# A nanobody against the addiction module toxin RelE

The target is the addiction module toxin RelE from Coriobacteriales, or possibly one domain of it.

Target sequence: MHSCAVVYSPLALQDLDDIWDYIAVEQDNPAAAERIAEGILARIDLLSSFPESGTPLSSIYPLRSDYRFVVCGNYLAFYRFHQKVYIDRVLHRKRDYLQILLAK

Starting nanobody, numbered sequentially rather than by an antibody scheme: EVQLVESGGGLVQAGGSLRLFCAASGFTLSNGRIAWLRQAPGKRREWVALIGHGDSTKYADSVKDRFTISRDNAKNTVSLQMNSLKPEDTAIYFCARVWSERVLLWGQGTQVTVSS

Predicted starting complex, target first:
């Protein structure tokens, strides 16, 4: 089985660190941080085999975009697929992620 | 772009010491988990040392008490101090940015050769 590469942007790496710090440090819950991290990574890993399985952002909002997302519990992983899977952000589902993604 | 760059490898006599450095560019290490792995000729890549949240550390049994991993967030680097080196420590050493149990980013590797 052939799979696509998954590449994390600098902001996505920072998002992952922020998620870990919030749960493990601010909430003092390293066990939950590990469990949530595994869930996020397991869902993102599926994109290597099924890169178009995420929901197109344009299918939900009236905007032109090549972003897709997958649901990872309380987090959304936003990505684009162009030969590789580019993970652009990992954001909590209750945040104003449209403003974050489109503000540039 | 994000990358990890190893340095400090070289040739050293058995019983000697060497210090490896892993510099991050394009992102900050902060409290992220960083590991050192190594691959000897003809062998599988093996785990050596890990530094994680709160600068907690773990070591493979074969290097415990001889190697020390540490982090310098001001310089955005992780280092591996290797003391009492043995010929079996000869390998290419890689640093890796990990999250949970997964490697998200590999360095290019630096060669360490320990002569008897």
């Amino acid at each position: 089985m052939h799979s696509c590469a998954v590449v994390y942007s600098p902001l996505a790496l920072q998002d992952l660190d922020d998620i870990w710090d919030y749960i493990a440090v601010e909430q003092d819950n390293p066990a939950a941080a590990e469990r949530i991290a595994e869930g996020i990574l397991a869902r993102i890993d599926l994109l290597s085999s099924f890169p178009e399985s995420g929901t197109p952002l344009s299918s939900i909002y009236p905007l032109r975009s090549d972003y897709r997302f997958v649901v990872c519990g309380n987090y959304l992983a936003f990505y684009r697929f162009h030969q590789k899977v580019y993970i652009d952000r990992v954001l909590h589902r209750k945040r104003d992620y449209l403003q974050i993604l489109l503000a540039k | 772009e994000v990358q990890l760059v190893e340095s400090g490898g070289g040739l050293v006599q058995a019983g000697g010491s060497l210090r490896l450095f892993c510099a991050a560019s394009g992102f900050t290490l902060s409290n992220g988990r960083i590991a050192w792995l190594r691959q000897a000729p003809g062998k599988r890549r093996e785990w050596v040392a890990l530094i994680g949240h709160g600068d907690s550390t773990k070591y493979a049994d074969s290097v415990k008490d001889r190697f020390t991993i540490s982090r310098d967030n001001a310089k955005n680097t992780v280092s591996l101090q290797m003391n009492s080196l043995k010929p079996e420590d000869t390998a290419i050493y890689f640093c890796a940015r990990v999250w949970s149990e997964r490697v998200l980013l590999w360095g290019q590797g630096t060669q360490v050769t320990v002569s008897s």

All structures here, and all verdicts on whether a change strengthens, weakens or preserves binding, are computed rather than measured.

## The hydrophobic patch around target Leu16

The first mutant, Trp99Phe in the binder's CDR3, is predicted to bind about as tightly as the starting design. Tryptophan lies against the target's helical residues Leu16, Ala37, Ile40 and Leu41, and phenylalanine keeps most of these, exchanging Ile40 for Trp20. Either aromatic side chain seems able to cover this nonpolar patch. The starting design remains the incumbent, the best design so far, on which the next mutant is built and against which it is judged.

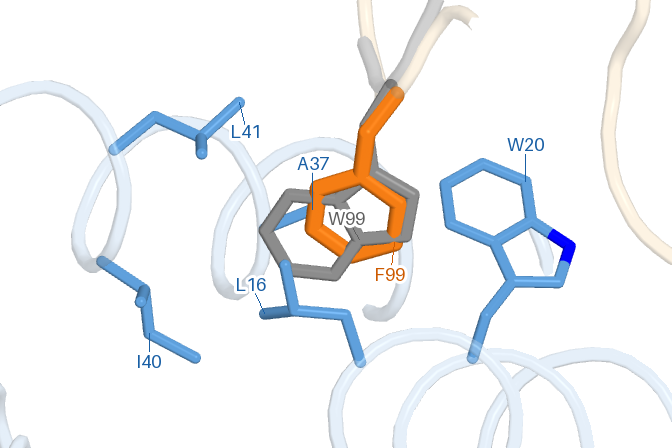
Trp99Phe beside target Leu16, Trp20, Ala37, Ile40 and Leu41, with the old side chain gray, the new one orange and the target's residues blue. The close-ups each come from a single predicted structure, whose polar contacts are dashed; some don't hold up in repeat predictions, and the text doesn't count them.

## CDR1 and the acidic residues opposite

Arg33Lys, in CDR1, is predicted to improve binding and becomes the incumbent. Arginine forms a salt bridge with target Glu34, whereas lysine keeps the positive charge but has no lasting contact with the target. The contacts do not explain this gain.

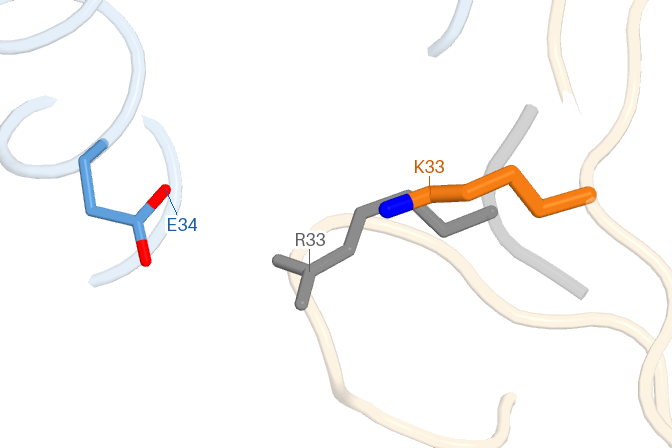
Arg33Lys, shown with target Glu34.

Gly32Ser/Glu101Pro brings a large predicted loss and is dropped. In the incumbent, binder Gly32 grazes target Asp17, and binder Glu101, in CDR3, sits near the like-charged target Glu34. The mutant cannot be placed reliably on the target. Replacing glycine and introducing proline both restrict the backbone, so either might distort its loop, but their effects cannot be separated here.

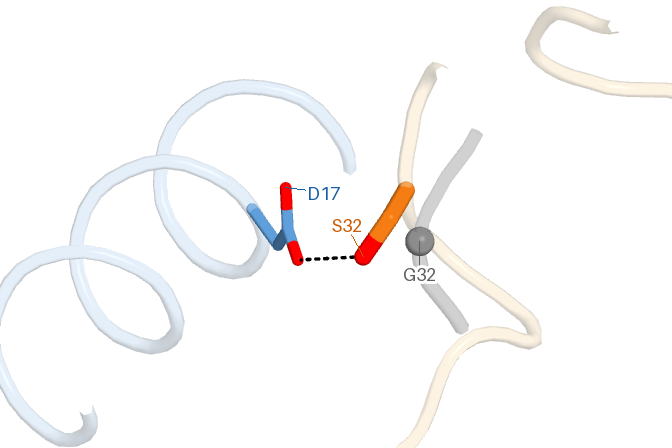
The Gly32Ser replacement, shown with target Asp17.

Asn31Gln is predicted to bind more weakly. The CDR1 asparagine lightly touches target Gln14 and Asp17, while glutamine, the same amide on a longer chain, finds no steady partner. The shorter reach may suit this spot better.

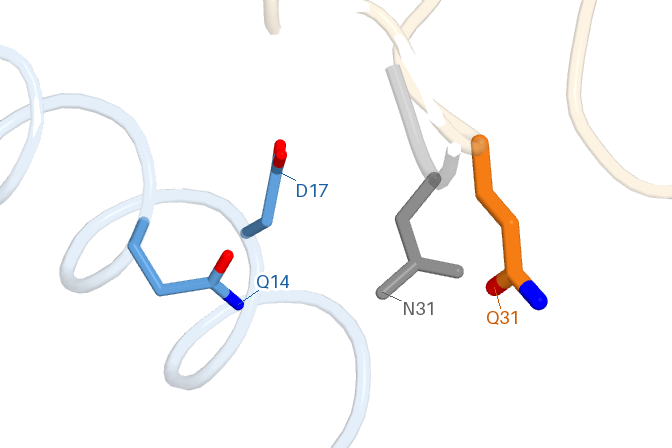
Asn31Gln near target Gln14 and Asp17.

Asn31His is also expected to be a weaker binder. In place of asparagine's light contacts, histidine makes a hydrogen bond to target Asp21. Elsewhere, binder Lys33 gains a salt bridge with target Glu34, and His53 in CDR2 rests against target Trp20 and hydrogen-bonds to it, but binder Phe27 loses target Pro10. The rearrangement may cost more than the new polar contacts return, since polar groups must give up water to pair. Asn31 stays.

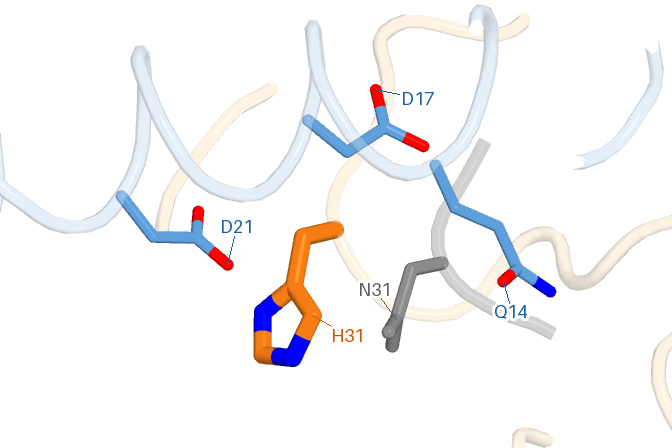
Asn31His with target Gln14, Asp17 and Asp21.

## Around target Glu34

Ser100Asn, in CDR3, is predicted to impair binding and is not kept. Serine skims target Trp20, Glu34, Ala37 and Leu41, whereas asparagine only brushes Glu34 and Glu38. Binder Phe27 also comes away from target Pro10 and Leu13. A change felt in another loop suggests that the larger side chain shifts how the nanobody sits.

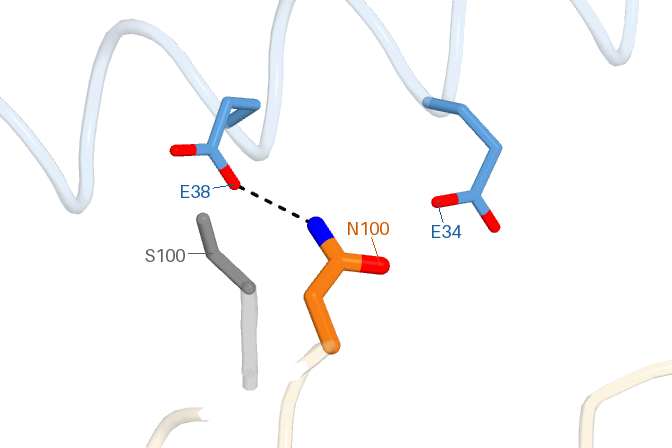
Ser100Asn near target Glu34 and Glu38, with the old binder laid onto the new pose.

Glu101Arg gives a predicted gain and is carried forward. The binder's glutamate holds a negative charge close to target Glu34, and arginine forms a salt bridge with that same residue. Turning repulsion into attraction is the likely reason, which makes like charges across an interface worth looking for.

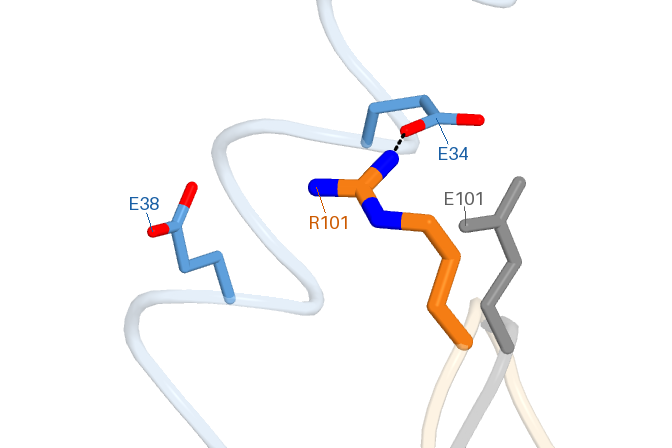
Glu101Arg with target Glu34 and Glu38.

Lys33Arg, which restores the starting residue, is predicted to be harmful. With Arg101 present, neither side chain at position 33 holds a contact with the target, so the original salt bridge does not return. Binder Ser100 gains a hydrogen bond to target Glu34, which does not account for a loss. The incumbent keeps lysine.

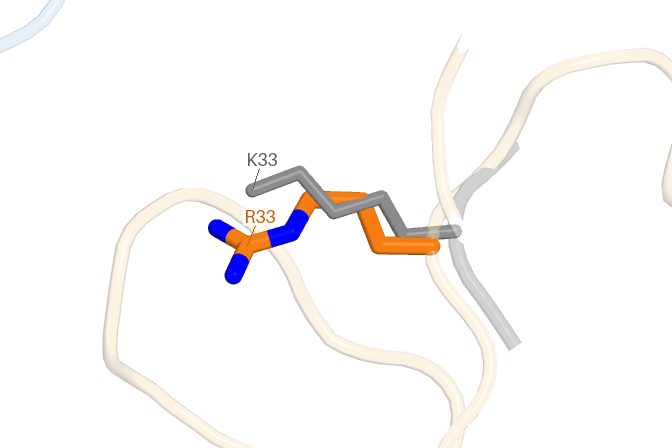
Lys33Arg, with no target residue close enough to be drawn.

Ser100Met/Arg101Ala is expected to be a far weaker binder and is discarded. Beforehand, binder Ser100 lightly meets target Trp20, Ala37 and Leu41, and Arg101 pairs with target Glu34. Afterwards, there is no trustworthy model of the complex. Crowding at position 100 and removal of the salt bridge would both fit the earlier mutants, but neither is isolated.

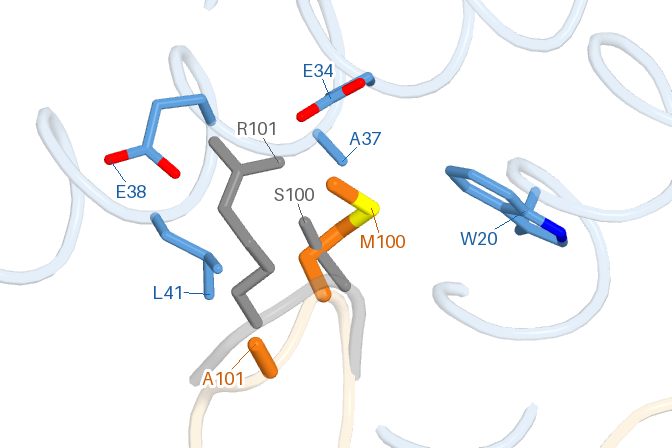
Ser100Met/Arg101Ala with target Trp20, Glu34, Ala37, Glu38 and Leu41.

## The edge near target Tyr8 and Pro10

Leu104Ile, in CDR3, is predicted to be harmless but no improvement, so the incumbent stands. Both isomers lie against target Tyr8, on a strand, and Leu13, on a helix. Binder Ser100 picks up a hydrogen bond to target Glu34 with no evident benefit. This site appears to accept either branching pattern.

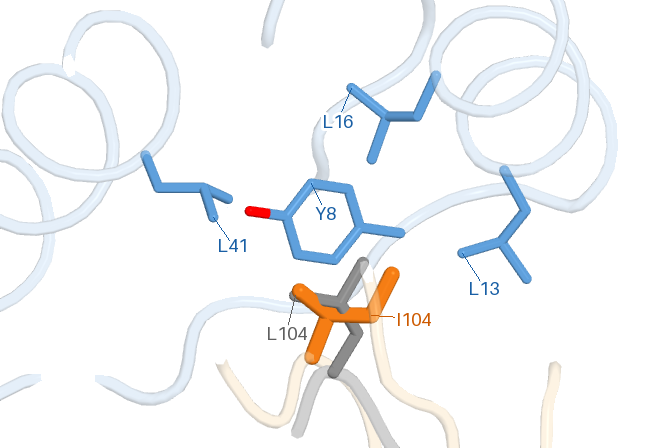
Leu104Ile among target Tyr8, Leu13, Leu16 and Leu41.

With Gly26Leu, in CDR1, the nanobody is predicted to bind more tightly, and this mutant becomes the incumbent. Leucine, like glycine, makes only glancing contact with target Pro10. The new interaction lies elsewhere, in a salt bridge between the binder's framework Glu1 and target Lys84. The effect may therefore be indirect, through the position of the nanobody's N-terminus.

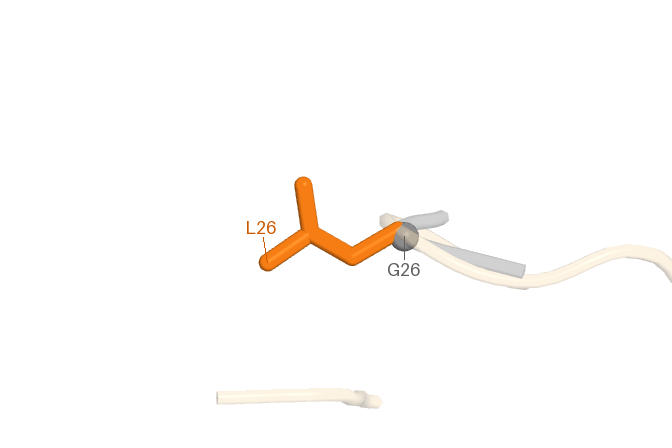
Gly26Leu, with no target residue near enough to appear.

Ser100Gly/Leu104Ile is predicted to be helpful, and both replacements are kept. Glycine retains serine's faint contacts with target Trp20, Glu34 and Ala37. In this incumbent Leu104 rests on target Tyr8, and isoleucine reaches Leu41 as well. Binder Val2, Trp99 and Arg102 gain contact with target Leu13, Ile19 and Ala42, respectively, while binder Phe27 leaves target Pro10 and Arg102 loses its salt bridge with target Asp45.

Since Leu104Ile alone is neutral, glycine may be letting CDR3 settle closer. That comparison predates Leu26, however, so the gain can only be assigned to the pair.

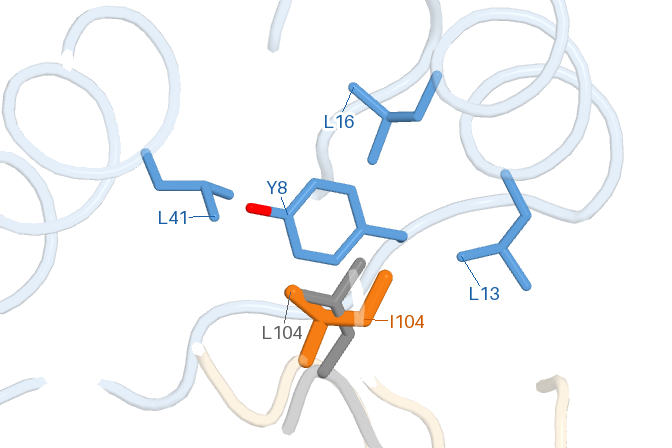
The Leu104Ile replacement of this pair, with target Tyr8, Leu13, Leu16 and Leu41.

## The helix face from target Leu13 to Trp20

Ser30Gly/Lys33Arg/Arg97Trp/Trp99Phe is expected to be a stronger binder and takes over as the incumbent. Position 30 has no stable target contact before or after, while Arg33, unlike the lysine, leans on target Trp20. In CDR3, position 97 trades a salt bridge with target Asp17 for nonpolar contact with Leu13 and Leu16. Phe99 keeps target Leu16, Trp20, Ala37, Ile40 and Leu41, giving up Ile19 and tryptophan's hydrogen bond to the Leu16 backbone.

Around these replacements, binder Phe27 regains target Pro10, His53 meets target Val25, and Arg102 exchanges target Ala42 for a hydrogen bond to the Leu41 backbone. A smaller ring at 99 might make room for a larger one at 97, but no single replacement can be credited. Note that Lys33Arg, a predicted loss on its own, is tolerated in this company.

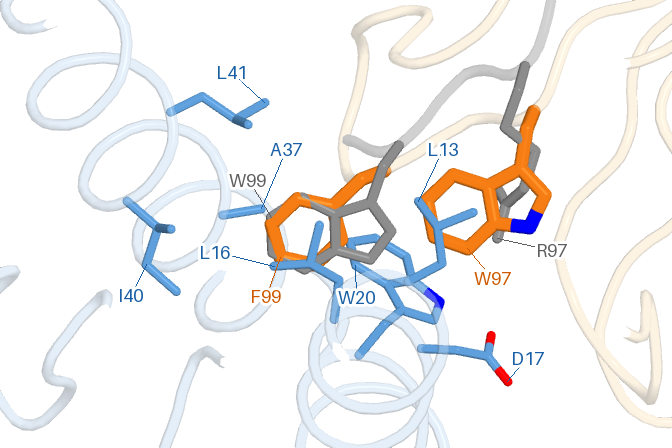
Trp99Phe and Arg97Trp with target Leu13, Leu16, Asp17, Trp20, Ala37, Ile40 and Leu41.

Gly32Leu is predicted to bind far more weakly and is rejected. Where glycine only grazes target Asp17, leucine presses a nonpolar side chain against that charged residue. Shielding a carboxylate from water is costly, and CDR1 may also need glycine's small size or backbone freedom. The latter reading would fit the earlier mutant containing Gly32Ser too.

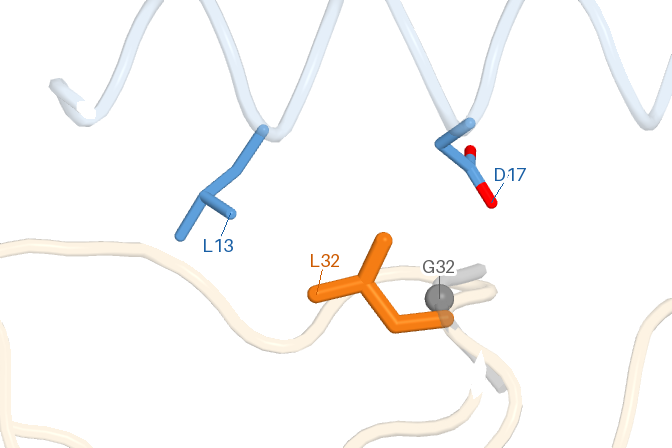
Gly32Leu beside target Leu13 and Asp17.

Ile34Val/Trp97Arg leaves predicted binding about the same, and the incumbent is unchanged. Binder position 34 makes no steady target contact with either side chain. Arg97 recovers the salt bridge with target Asp17 in place of tryptophan's contacts with Leu13 and Leu16, while binder Phe99 loses target Trp20 and Ile104 loses target Tyr8. Position 97 seems to lie between acidic and nonpolar surface and to be able to use either. This cautions against crediting Trp97 alone for the earlier gain.

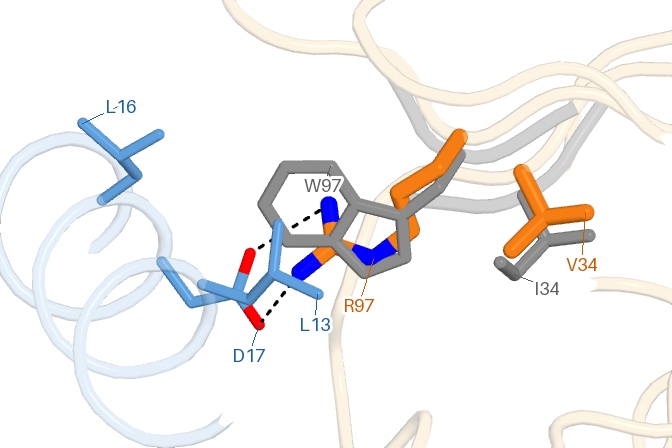
Ile34Val/Trp97Arg with target Leu13, Leu16 and Asp17.

Trp97Met is likewise predicted to be neutral, so tryptophan stays. Methionine keeps the contact with target Leu13 but not the one with Leu16. A flexible nonpolar chain apparently serves about as well here as a large ring.

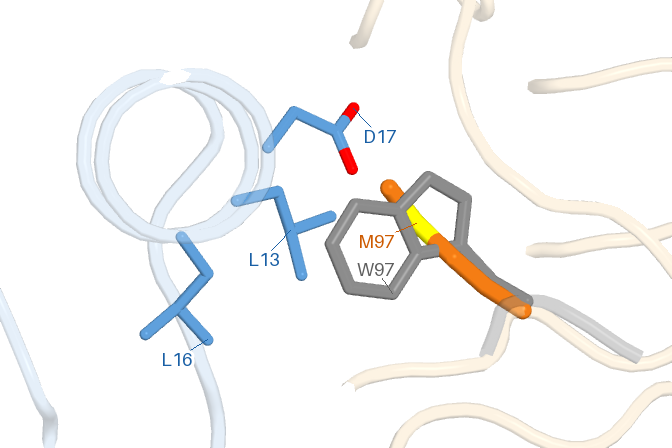
Trp97Met near target Leu13, Leu16 and Asp17.

Phe99Thr is a predicted loss and is not adopted. Threonine still meets target Leu16 and Leu41, but no longer Trp20, Ala37 or Ile40. Binder Trp97 also loses target Leu16, and Arg102 its hydrogen bond to the Leu41 backbone. The backbone of binder Arg101 gains a hydrogen bond to target Glu34, and Arg102 and Ile104 reach target Glu38 and Leu13, respectively, yet these do not make up the difference. A small, partly polar side chain probably leaves too much of the hydrophobic patch uncovered.

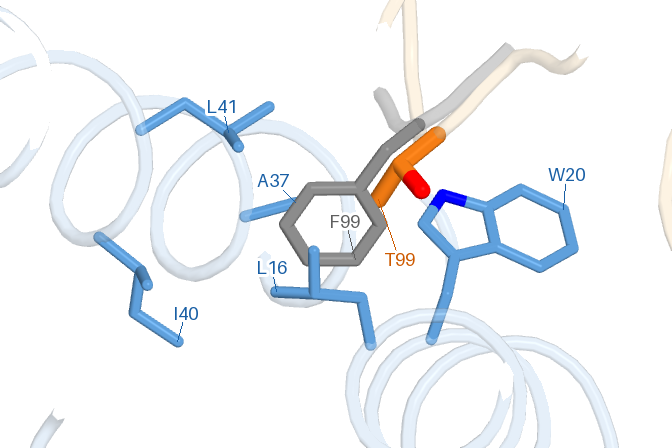
Phe99Thr with target Leu16, Trp20, Ala37, Ile40 and Leu41.

## The interface as a whole

The best design overall is the incumbent established by Ser30Gly/Lys33Arg/Arg97Trp/Trp99Phe, and it is predicted to bind far more tightly than the starting nanobody. It differs from the start by Gly26Leu/Ser30Gly/Arg97Trp/Trp99Phe/Ser100Gly/Glu101Arg/Leu104Ile, position 33 having returned to arginine. Its interface is modelled with confidence.

Final sequence: EVQLVESGGGLVQAGGSLRLFCAASLFTLGNGRIAWLRQAPGKRREWVALIGHGDSTKYADSVKDRFTISRDNAKNTVSLQMNSLKPEDTAIYFCAWVFGRRVILWGQGTQVTVSS

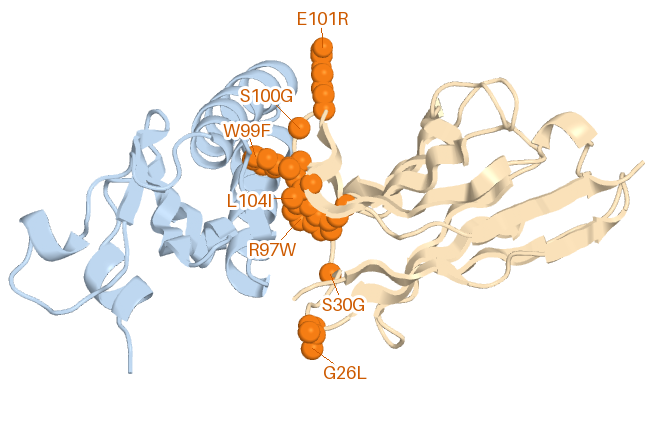
The whole final complex, with the target pale blue, the binder pale orange and the side chains that differ from the start as orange spheres.

The predictions favor a binder that covers the target's nonpolar helical surface with CDR3. At the center, position 99 calls for an aromatic ring, phenylalanine or tryptophan, over target Leu16, Trp20, Ala37, Ile40 and Leu41. Position 104 suits a branched nonpolar residue against target Tyr8. Position 97 is more permissive, taking tryptophan or methionine against target Leu13, or arginine paired with Asp17. Binder Val2 and Phe27 extend the nonpolar contact to target Pro10, and His53 meets target Asp21 and Val25.

Around that center, the predictions favor complementary charge, most clearly arginine at 101 opposite target Glu34. In the final model, binder Arg102 also pairs with target Glu38 and Asp45, and binder Glu1 with target Lys84, although neither position was varied. Several positions with little direct contact matter as well: the favored choices are leucine at 26, asparagine at 31, glycine at 32 and a very small residue at 100. Lysine is preferred at 33 when tested alone, though arginine is accommodated in the final combination.

The changes to avoid, by these predictions, are a negative charge facing target Glu34, added bulk at binder positions 31, 32 or 100, and a small polar residue in place of the ring at 99.